Engineer: The target is a DUF4168 domain-containing protein from a Flavobacteriales bacterium.

Target sequence: MFKTRIVPLLAATFLSLGGLQAQERVEPVQDTPEMREKALARTEAVGTTVGGLNAEQEEKVMDMYMQVERHLAAIAERMSHQPEADRNADMKHVYASVDAFEQRQLNEILTEGQLDQWKAALGQQE

Starting minibinder sequence: MEEIKEEIIEILQDEEFYEKNKEELEFEPLGPGYIFAIIKEVDRNNVEEIYRKLSRIREEDLEEFLELLEELQ

Backbone model:
């Protein structure tokens, strides 16, 4: 007859507070002038394609492309040790995910008319 | 180490969790979020292939990704 139950438990409620563990992890990628230049160029291309962005749209598009640059730079660092074939196969999915993110963000930032112009320009590229 | 990968797979196989969180996970500016981009293209029921892809990832990144998933549960 045992009891057993009980017991126990318990307590393994680790407080995995993000702050403490984040201090022990690899540092985030820092923004570089090159990353900002790429993000700015892409932001300007969106504005040219859609006939101009207002200041709020420009800030949001620039912030979105900076997030993309940080994400890609962090991934490149973390994959630098993998064989090239494995890295290339995985990066294809990462790039597709980034393209989907860009589309979702632009759908929210651009007006319907601007979005139509953006999509028309993409359809002209080969 | 195997426990971390198995737990990640178990959380992502929960269909309610997956559908609730997949848009947030698809692009996350935080460092470990890229792991989801790599594995989401694999059939979710193909556990062996997901495990193999996770095995190429640094343990530290897997730990951060697991923490992210646990926060979303």
């Amino acid at each position: 007859m045992f009891k057993t139950r009980i017991v126990p438990l318990l307590a393994a409620t680790f407080l995995s507070l993000g702050g403490l563990q984040a201090q022990e992890r690899v540092e985030p990628v820092q923004d570089t002038p090159e990353m900002r230049e790429k993000a700015l160029a892409r932001t300007e291309a969106v504005g040219t394609t859609v006939g101009g962005l207002n200041a709020e749209q420009e800030e949001k598009v620039m912030d979105m492309y900076m997030q993309v640059e940080r994400h890609l730079a962090a991934i490149a660092e973390r994959m630098s040790h993998q064989p090239e074939a494995d890295r290339n196969a995985d990066m294809k999915h990462v790039y597709a995910s980034v393209d989907a993110f860009e589309q979702r963000q632009l759908n929210e930032i651009l007006t319907e008319g601007q979005l139509d112009q953006w999509k028309a320009a993409l359809g002209q590229q080969e | 180490m195997e426990e971390i990968k198995e737990e990640i797979i178990e959380i992502l196989q929960d269909e309610e969790f997956y559908e609730k969180n997949k848009e947030e996970l698809e692009f996350e500016p935080l460092g470990p979020g890229y792991i989801f981009a790599i594995i989401k293209e694999v059939d979710r029921n193909n556990v062996e292939e997901i495990y193999r892809k996770l095995s190429r990832i640094r343990e530290e990144d897997l730990e951060e990704f697991l923490e992210l998933l646990e926060e979303l549960q």

Analyst: All structures and outcomes here are computed predictions, and none has been confirmed by experiment.

Engineer: What does P32I do in the binder's third helix?

Analyst: Predicted affinity increases, and this variant becomes the incumbent. The starting design cannot be placed reliably on the target, whereas now binder Ile32 rests against target Arg78. Isoleucine plausibly suits the hydrocarbon stretch of that arginine, though removing proline's backbone constraint may also matter.

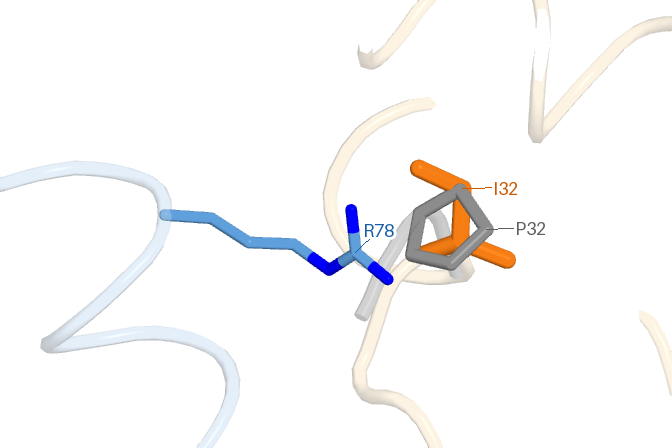
P32I beside target Arg78, with the old binder laid onto the new pose, the old side chain gray, the new one orange and target residues blue. Dashes in these pictures mark polar contacts in a single prediction; the text goes by what most predictions agree on, which may be fewer bonds.

Engineer: How does E23Y+E26D+L30A+E64R fare?

Analyst: Predicted binding is essentially unchanged, so the incumbent stays. In the binder's second helix, Tyr23 still lies against target Arg104 but lacks the glutamate's salt bridge, while Asp26 keeps the hydrogen bond to target Ser97. Loop residue Ala30 loses target Pro28, and Arg64 in the fifth helix trades a salt bridge with target Arg78 for an encounter of like charges. The pose shifts and binder Lys40 gains a hydrogen bond to Ser97, perhaps offsetting those losses.

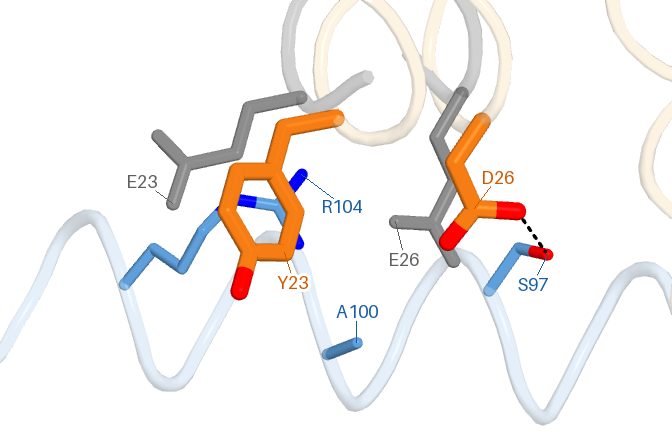
E26D and E23Y with target Ser97, Ala100 and Arg104.

Engineer: And E28Q, in the loop before the third helix?

Analyst: It ranks better and is carried forward. Binder Glu28 has a backbone hydrogen bond to target His71, whereas Gln28 only grazes that residue, so the contacts don't explain the gain. Removing a negative charge may help.

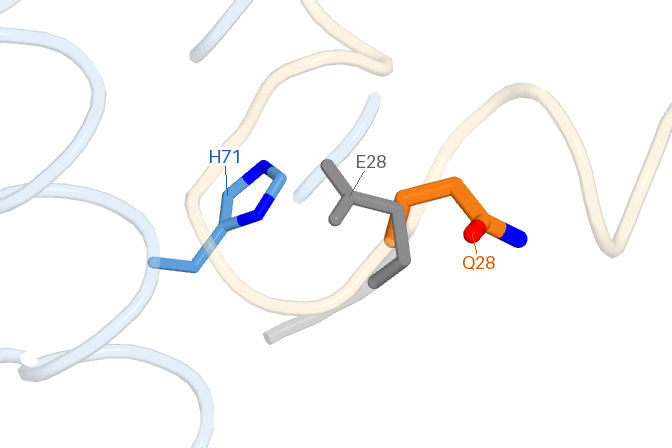
E28Q next to target His71.

Engineer: What about L30I in the same loop?

Analyst: Computed binding goes down, and the binder keeps Leu30. Both residues make a backbone hydrogen bond to target Arg78, but isoleucine loses the packing against target Pro28. Branching close to the backbone may fit this loop poorly. Binder Gln28 gains a backbone hydrogen bond to target His71, which does not rescue the variant.

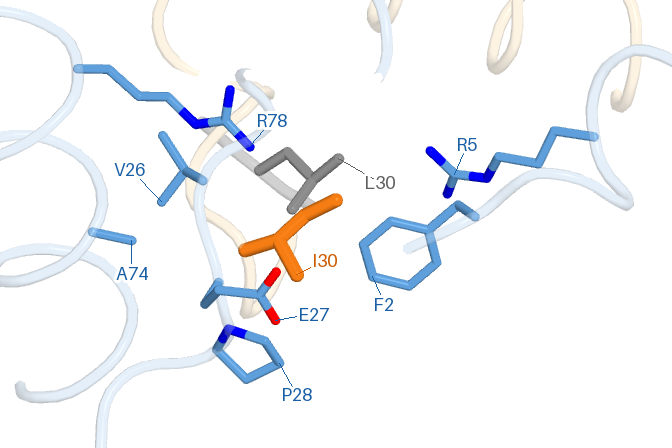
L30I among target residues including Val26, Pro28 and Arg78.

Engineer: What happens with I38S in the third helix?

Analyst: Predicted binding is reduced, so it is dropped. Binder Ile38 sits against target Asp90, while serine only brushes Asp90 and nearby His93. The small polar side chain probably leaves that space underfilled.

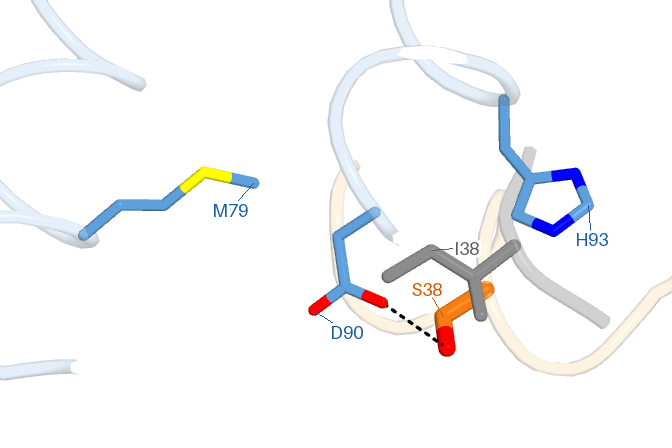
I38S with target Met79, Asp90 and His93.

Engineer: How does F27I+L30Y+G31D+I32F compare, spanning the loop and the start of that helix?

Analyst: It ranks far worse and is discarded. In the incumbent, Phe27 nestles among target Gln67, Val68, His71 and Phe101, binder Gly31 skims target His71, Ala74, Ile75 and Arg78, and binder Leu30 and Ile32 both engage Arg78. The variant has no dependable placement. Losing the ring at 27 or crowding the glycine site could be responsible, but no single substitution can be blamed.

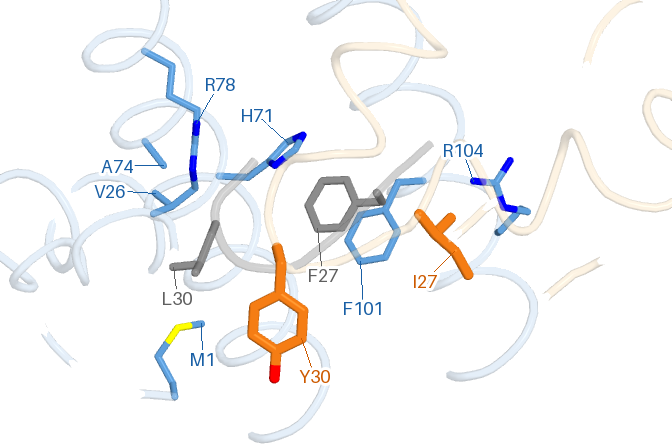
L30Y and F27I with target residues including His71, Arg78 and Phe101.

Engineer: And E60L, in the fifth helix?

Analyst: Predicted affinity decreases sharply, and the incumbent stands. Binder Glu60 lies near the like charge of target Glu24, so removing it might seem helpful, yet with leucine the complex is no longer predicted with confidence. That contact doesn't account for the result.

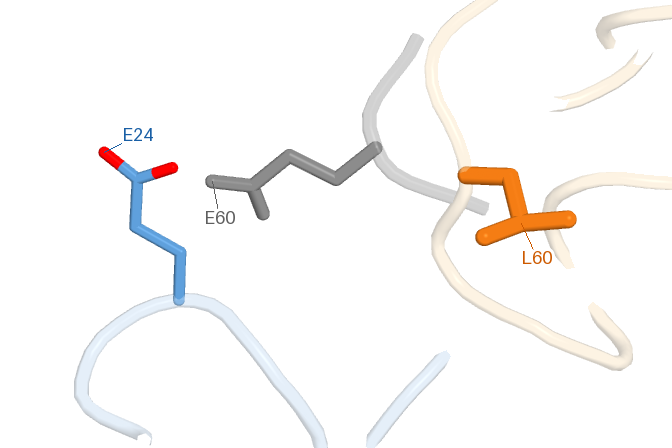
E60L near target Glu24, with the variant laid onto the earlier design's pose.

Engineer: What does E64D do in that helix?

Analyst: It is predicted to be deleterious, so the binder retains Glu64. Glutamate forms a salt bridge with target Arg78. Aspartate bridges to both Arg78 and target Arg25, and binder Glu60 also comes against Arg25. The shorter side chain may impose poorer geometry, but the contacts alone give no reason for the decline.

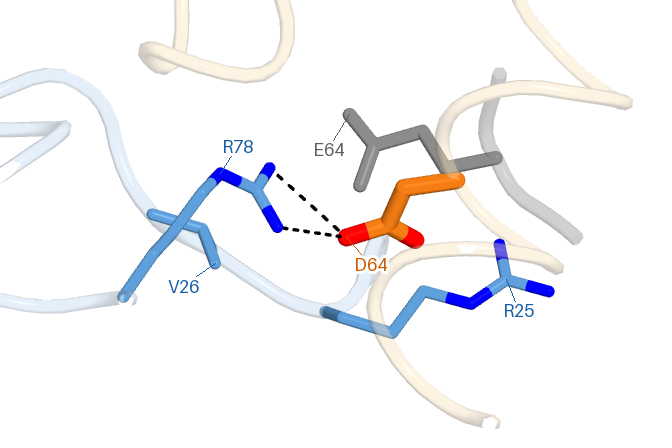
E64D with target Arg25, Val26 and Arg78.

Engineer: Back in the third helix, what about I32Y?

Analyst: Computed binding goes down steeply, and isoleucine stays. Binder Tyr32 lies against target Val26 instead of Arg78. That arginine also loses its packing with binder Asp61 and its salt bridge with binder Glu64, although binder Gln28 gains a backbone hydrogen bond to target His71. The bulky ring seems to disrupt the whole arrangement around Arg78.

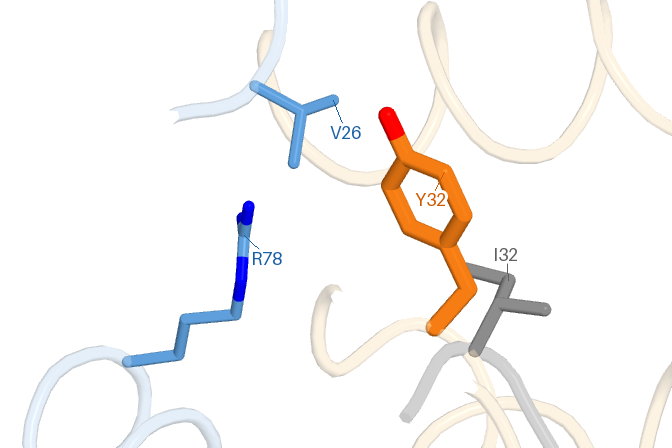
I32Y with target Val26 and Arg78.

Engineer: How does I38D come out?

Analyst: Predicted binding is greatly reduced, and the variant is set aside. No reliable pose remains. Aspartate would put a negative charge where binder Ile38 meets target Asp90. Repulsion on top of lost packing could explain why it costs more than serine does.

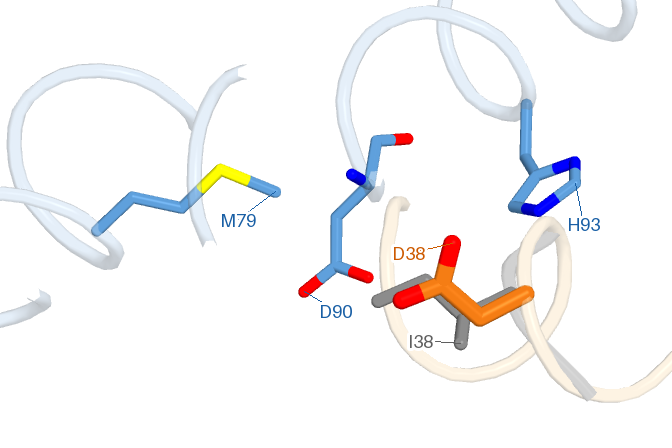
I38D with target Met79, Asp90 and His93, the variant laid onto the earlier design's pose.

Engineer: What is the effect of E2D+L30M+E41Q+I57F?

Analyst: Predicted binding is improved, making this the new incumbent. Binder Met30 keeps leucine's contacts with target Pro28 and Arg78 and adds Val26 and Glu27, perhaps because its flexible chain can follow that target loop. In another binder loop, Phe57 lightly touches target Gln82, where isoleucine has no steady partner. Position 41 in the third helix meets target His93 either way, and position 2 in the first helix makes no lasting contact. Binder Arg58 gains packing against Arg78, while binder Glu26 loses its hydrogen bond to target Ser97. The credit belongs to the set as a whole.

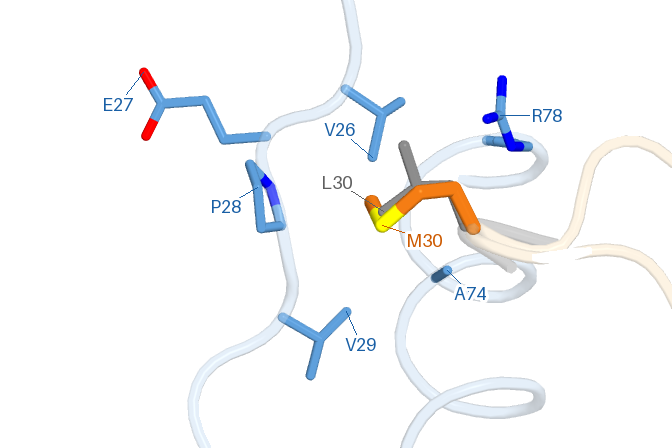
L30M with target residues including Val26, Glu27, Pro28 and Arg78.

Engineer: And F27V+Q28W+I32S+E64M?

Analyst: This variant ranks worse and is not kept. The pose shifts, and binder Val27 lies against target Ala100 and Arg104, away from the phenylalanine's site. Binder Ser32 and Met64 only graze target Arg78, giving up packing and a salt bridge respectively. Binder Trp28 reaches target Leu20, binder Pro29 meets target Ser97 and Val98, and binder Met30 leaves target Val26 and Pro28 for His71. These new contacts apparently cannot replace the old ones.

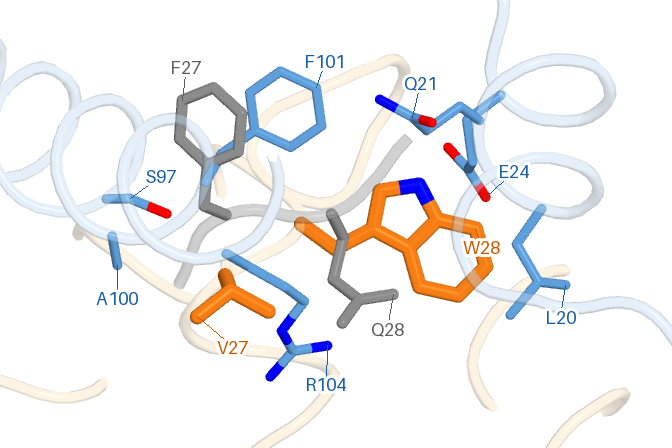
F27V and Q28W with target residues including Leu20, Ala100, Phe101 and Arg104.

Engineer: What does V47A do in the fourth helix?

Analyst: It is predicted to be neutral, so valine remains. Neither side chain makes steady contact with the target, which fits the lack of effect.

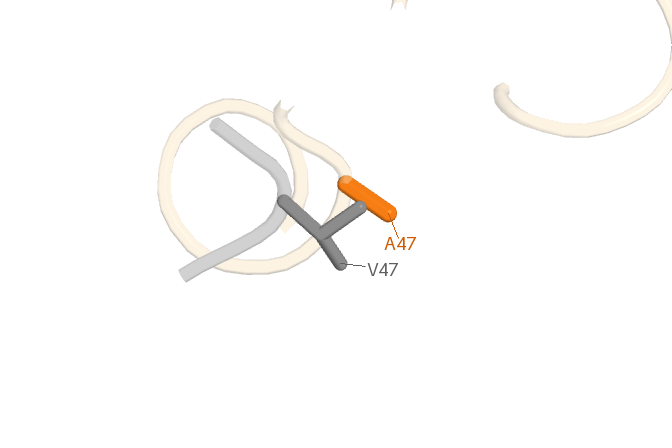
V47A, with no target residue close enough to be drawn.

Engineer: What about Q41E, restoring the starting residue?

Analyst: It ranks about the same, and the incumbent keeps Gln41. Both similarly shaped side chains rest on target His93, so this charge seems to matter little. That suggests E41Q contributes little to the earlier combined gain.

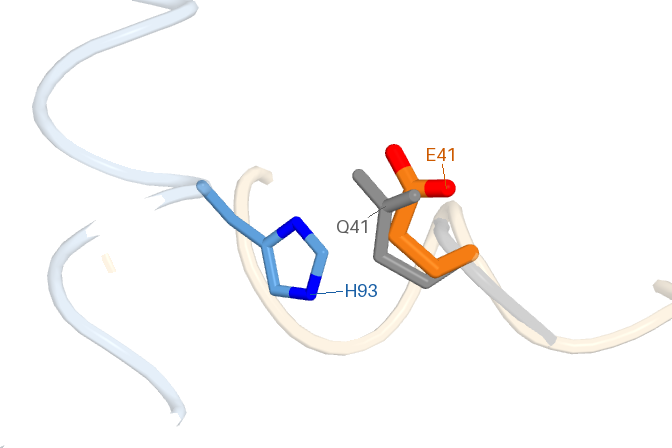
Q41E beside target His93, with the old binder laid onto the new pose.

Engineer: And V42I, in the loop after the third helix?

Analyst: Computed binding goes up, and the substitution joins the incumbent. Neither residue has a steady target contact. Elsewhere, however, binder Ile38 gains packing against target Val94, and binder Lys53 forms a salt bridge with target Asp90. The effect is probably indirect, with the larger side chain adjusting how the neighbouring helices sit.

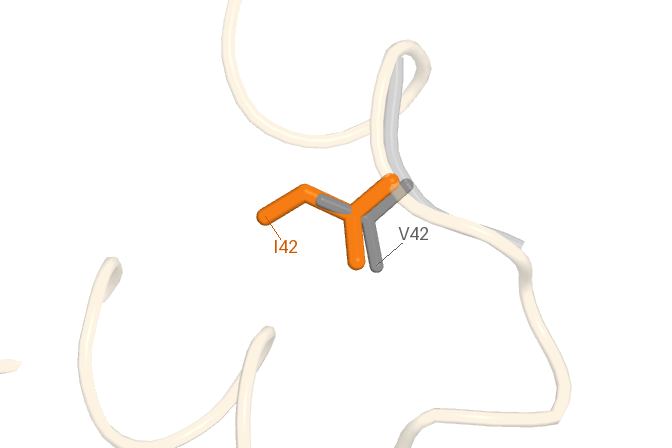
V42I, with the old binder laid onto the new pose and no target residue near enough to be drawn.

Engineer: How does Q28S+G31Q+I32P+Q41R fare?

Analyst: It is predicted to be strongly deleterious and is dropped. Binder Gln31 presses against target Arg78, which glycine only skims, while binder Pro32 loses isoleucine's contact there. Positions 28 and 41 keep their contacts with target His71 and His93. The pose shifts, with binder Phe27 leaving target Val68 and His71 for Arg104 and binder Met30 losing target Val26. New hydrogen bonds from binder Arg56 and Arg58 to target Gln82 and Ser80 don't compensate. Proline is a reasonable suspect given the P32I result, but it isn't isolated here.

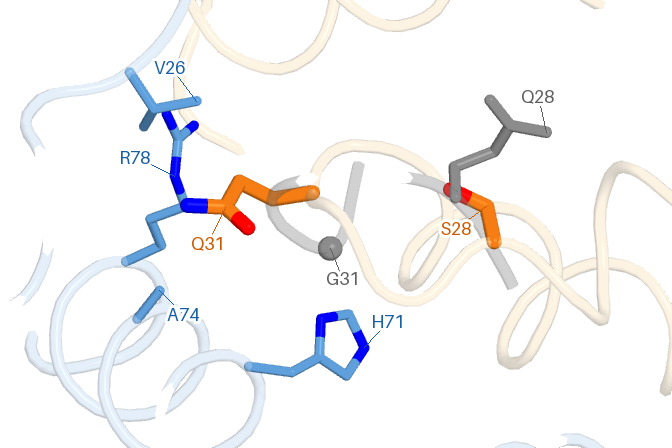
G31Q and Q28S with target Val26, His71, Ala74 and Arg78, the old binder laid onto the new pose.

Engineer: What does M30N do?

Analyst: Predicted affinity stays about level, so methionine is retained. Asparagine keeps the backbone hydrogen bond to target Arg78 but loses the packing against target Val26. As the pose shifts, binder Glu23 gains a salt bridge with target Arg104 and binder Glu26 a hydrogen bond to target Ser97, which may balance the loss.

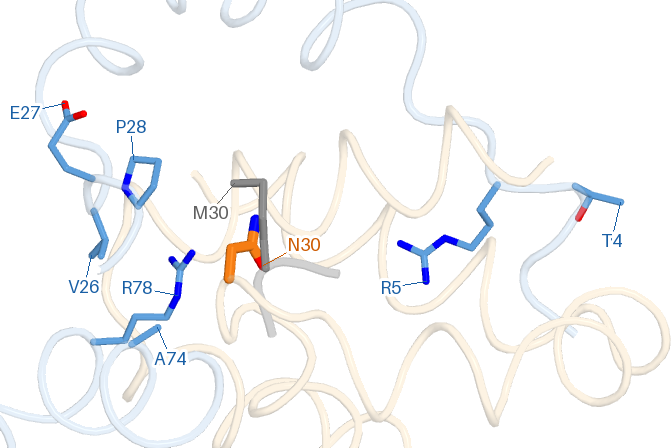
M30N with target residues including Val26, Pro28 and Arg78.

Engineer: Which design is best overall?

Analyst: The incumbent carrying E2D+E28Q+L30M+P32I+E41Q+V42I+I57F. It ranks far better than the start, and its interface is predicted with confidence.

Final sequence: MDEIKEEIIEILQDEEFYEKNKEELEFQPMGIGYIFAIIKQIDRNNVEEIYRKLSRFREEDLEEFLELLEELQ

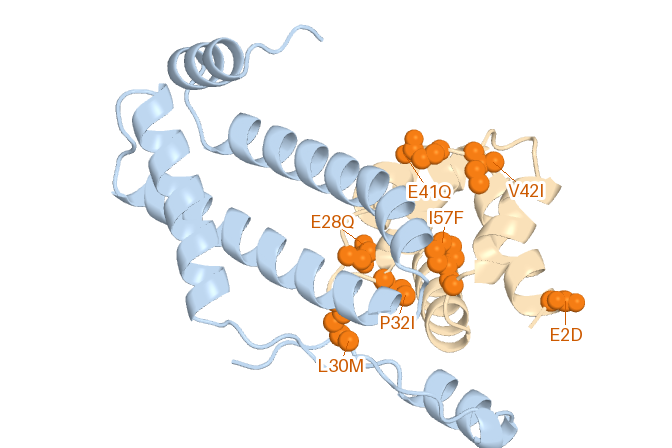
The whole final complex, with the target pale blue, the binder pale orange and side chains that differ from the start as orange spheres.

Engineer: What does this target want from a binder?

Analyst: The predictions favor surrounding target Arg78 with both packing and negative charge. Binder Ile32, Tyr34 and Arg58 lie against it, Asp61 and Glu64 form salt bridges with it, and position 30 adds a backbone hydrogen bond. Isoleucine is preferred at 32 over proline or tyrosine, and glutamate at 64 over aspartate. Position 30 accepts methionine or asparagine, while isoleucine ranks below leucine.

Two hydrophobic binder residues extend the modelled interface. Aromatic Phe27 sits among target Gln67, Val68, His71 and Phe101, and Ile38 meets target Asp90 and Val94. Positive side chains at binder positions 53 and 56 pair with the acidic patch of target Asp86 and Asp90. Binder Gln28 and Ile42 are also favored despite having little or no direct contact.

The predictions argue against serine or aspartate at 38 and leucine at 60. Replacing binder Phe27 or enlarging Gly31 also looks risky, though that evidence comes only from combined substitutions. New contacts elsewhere are not favored when they come at the cost of the side chains enclosing target Arg78.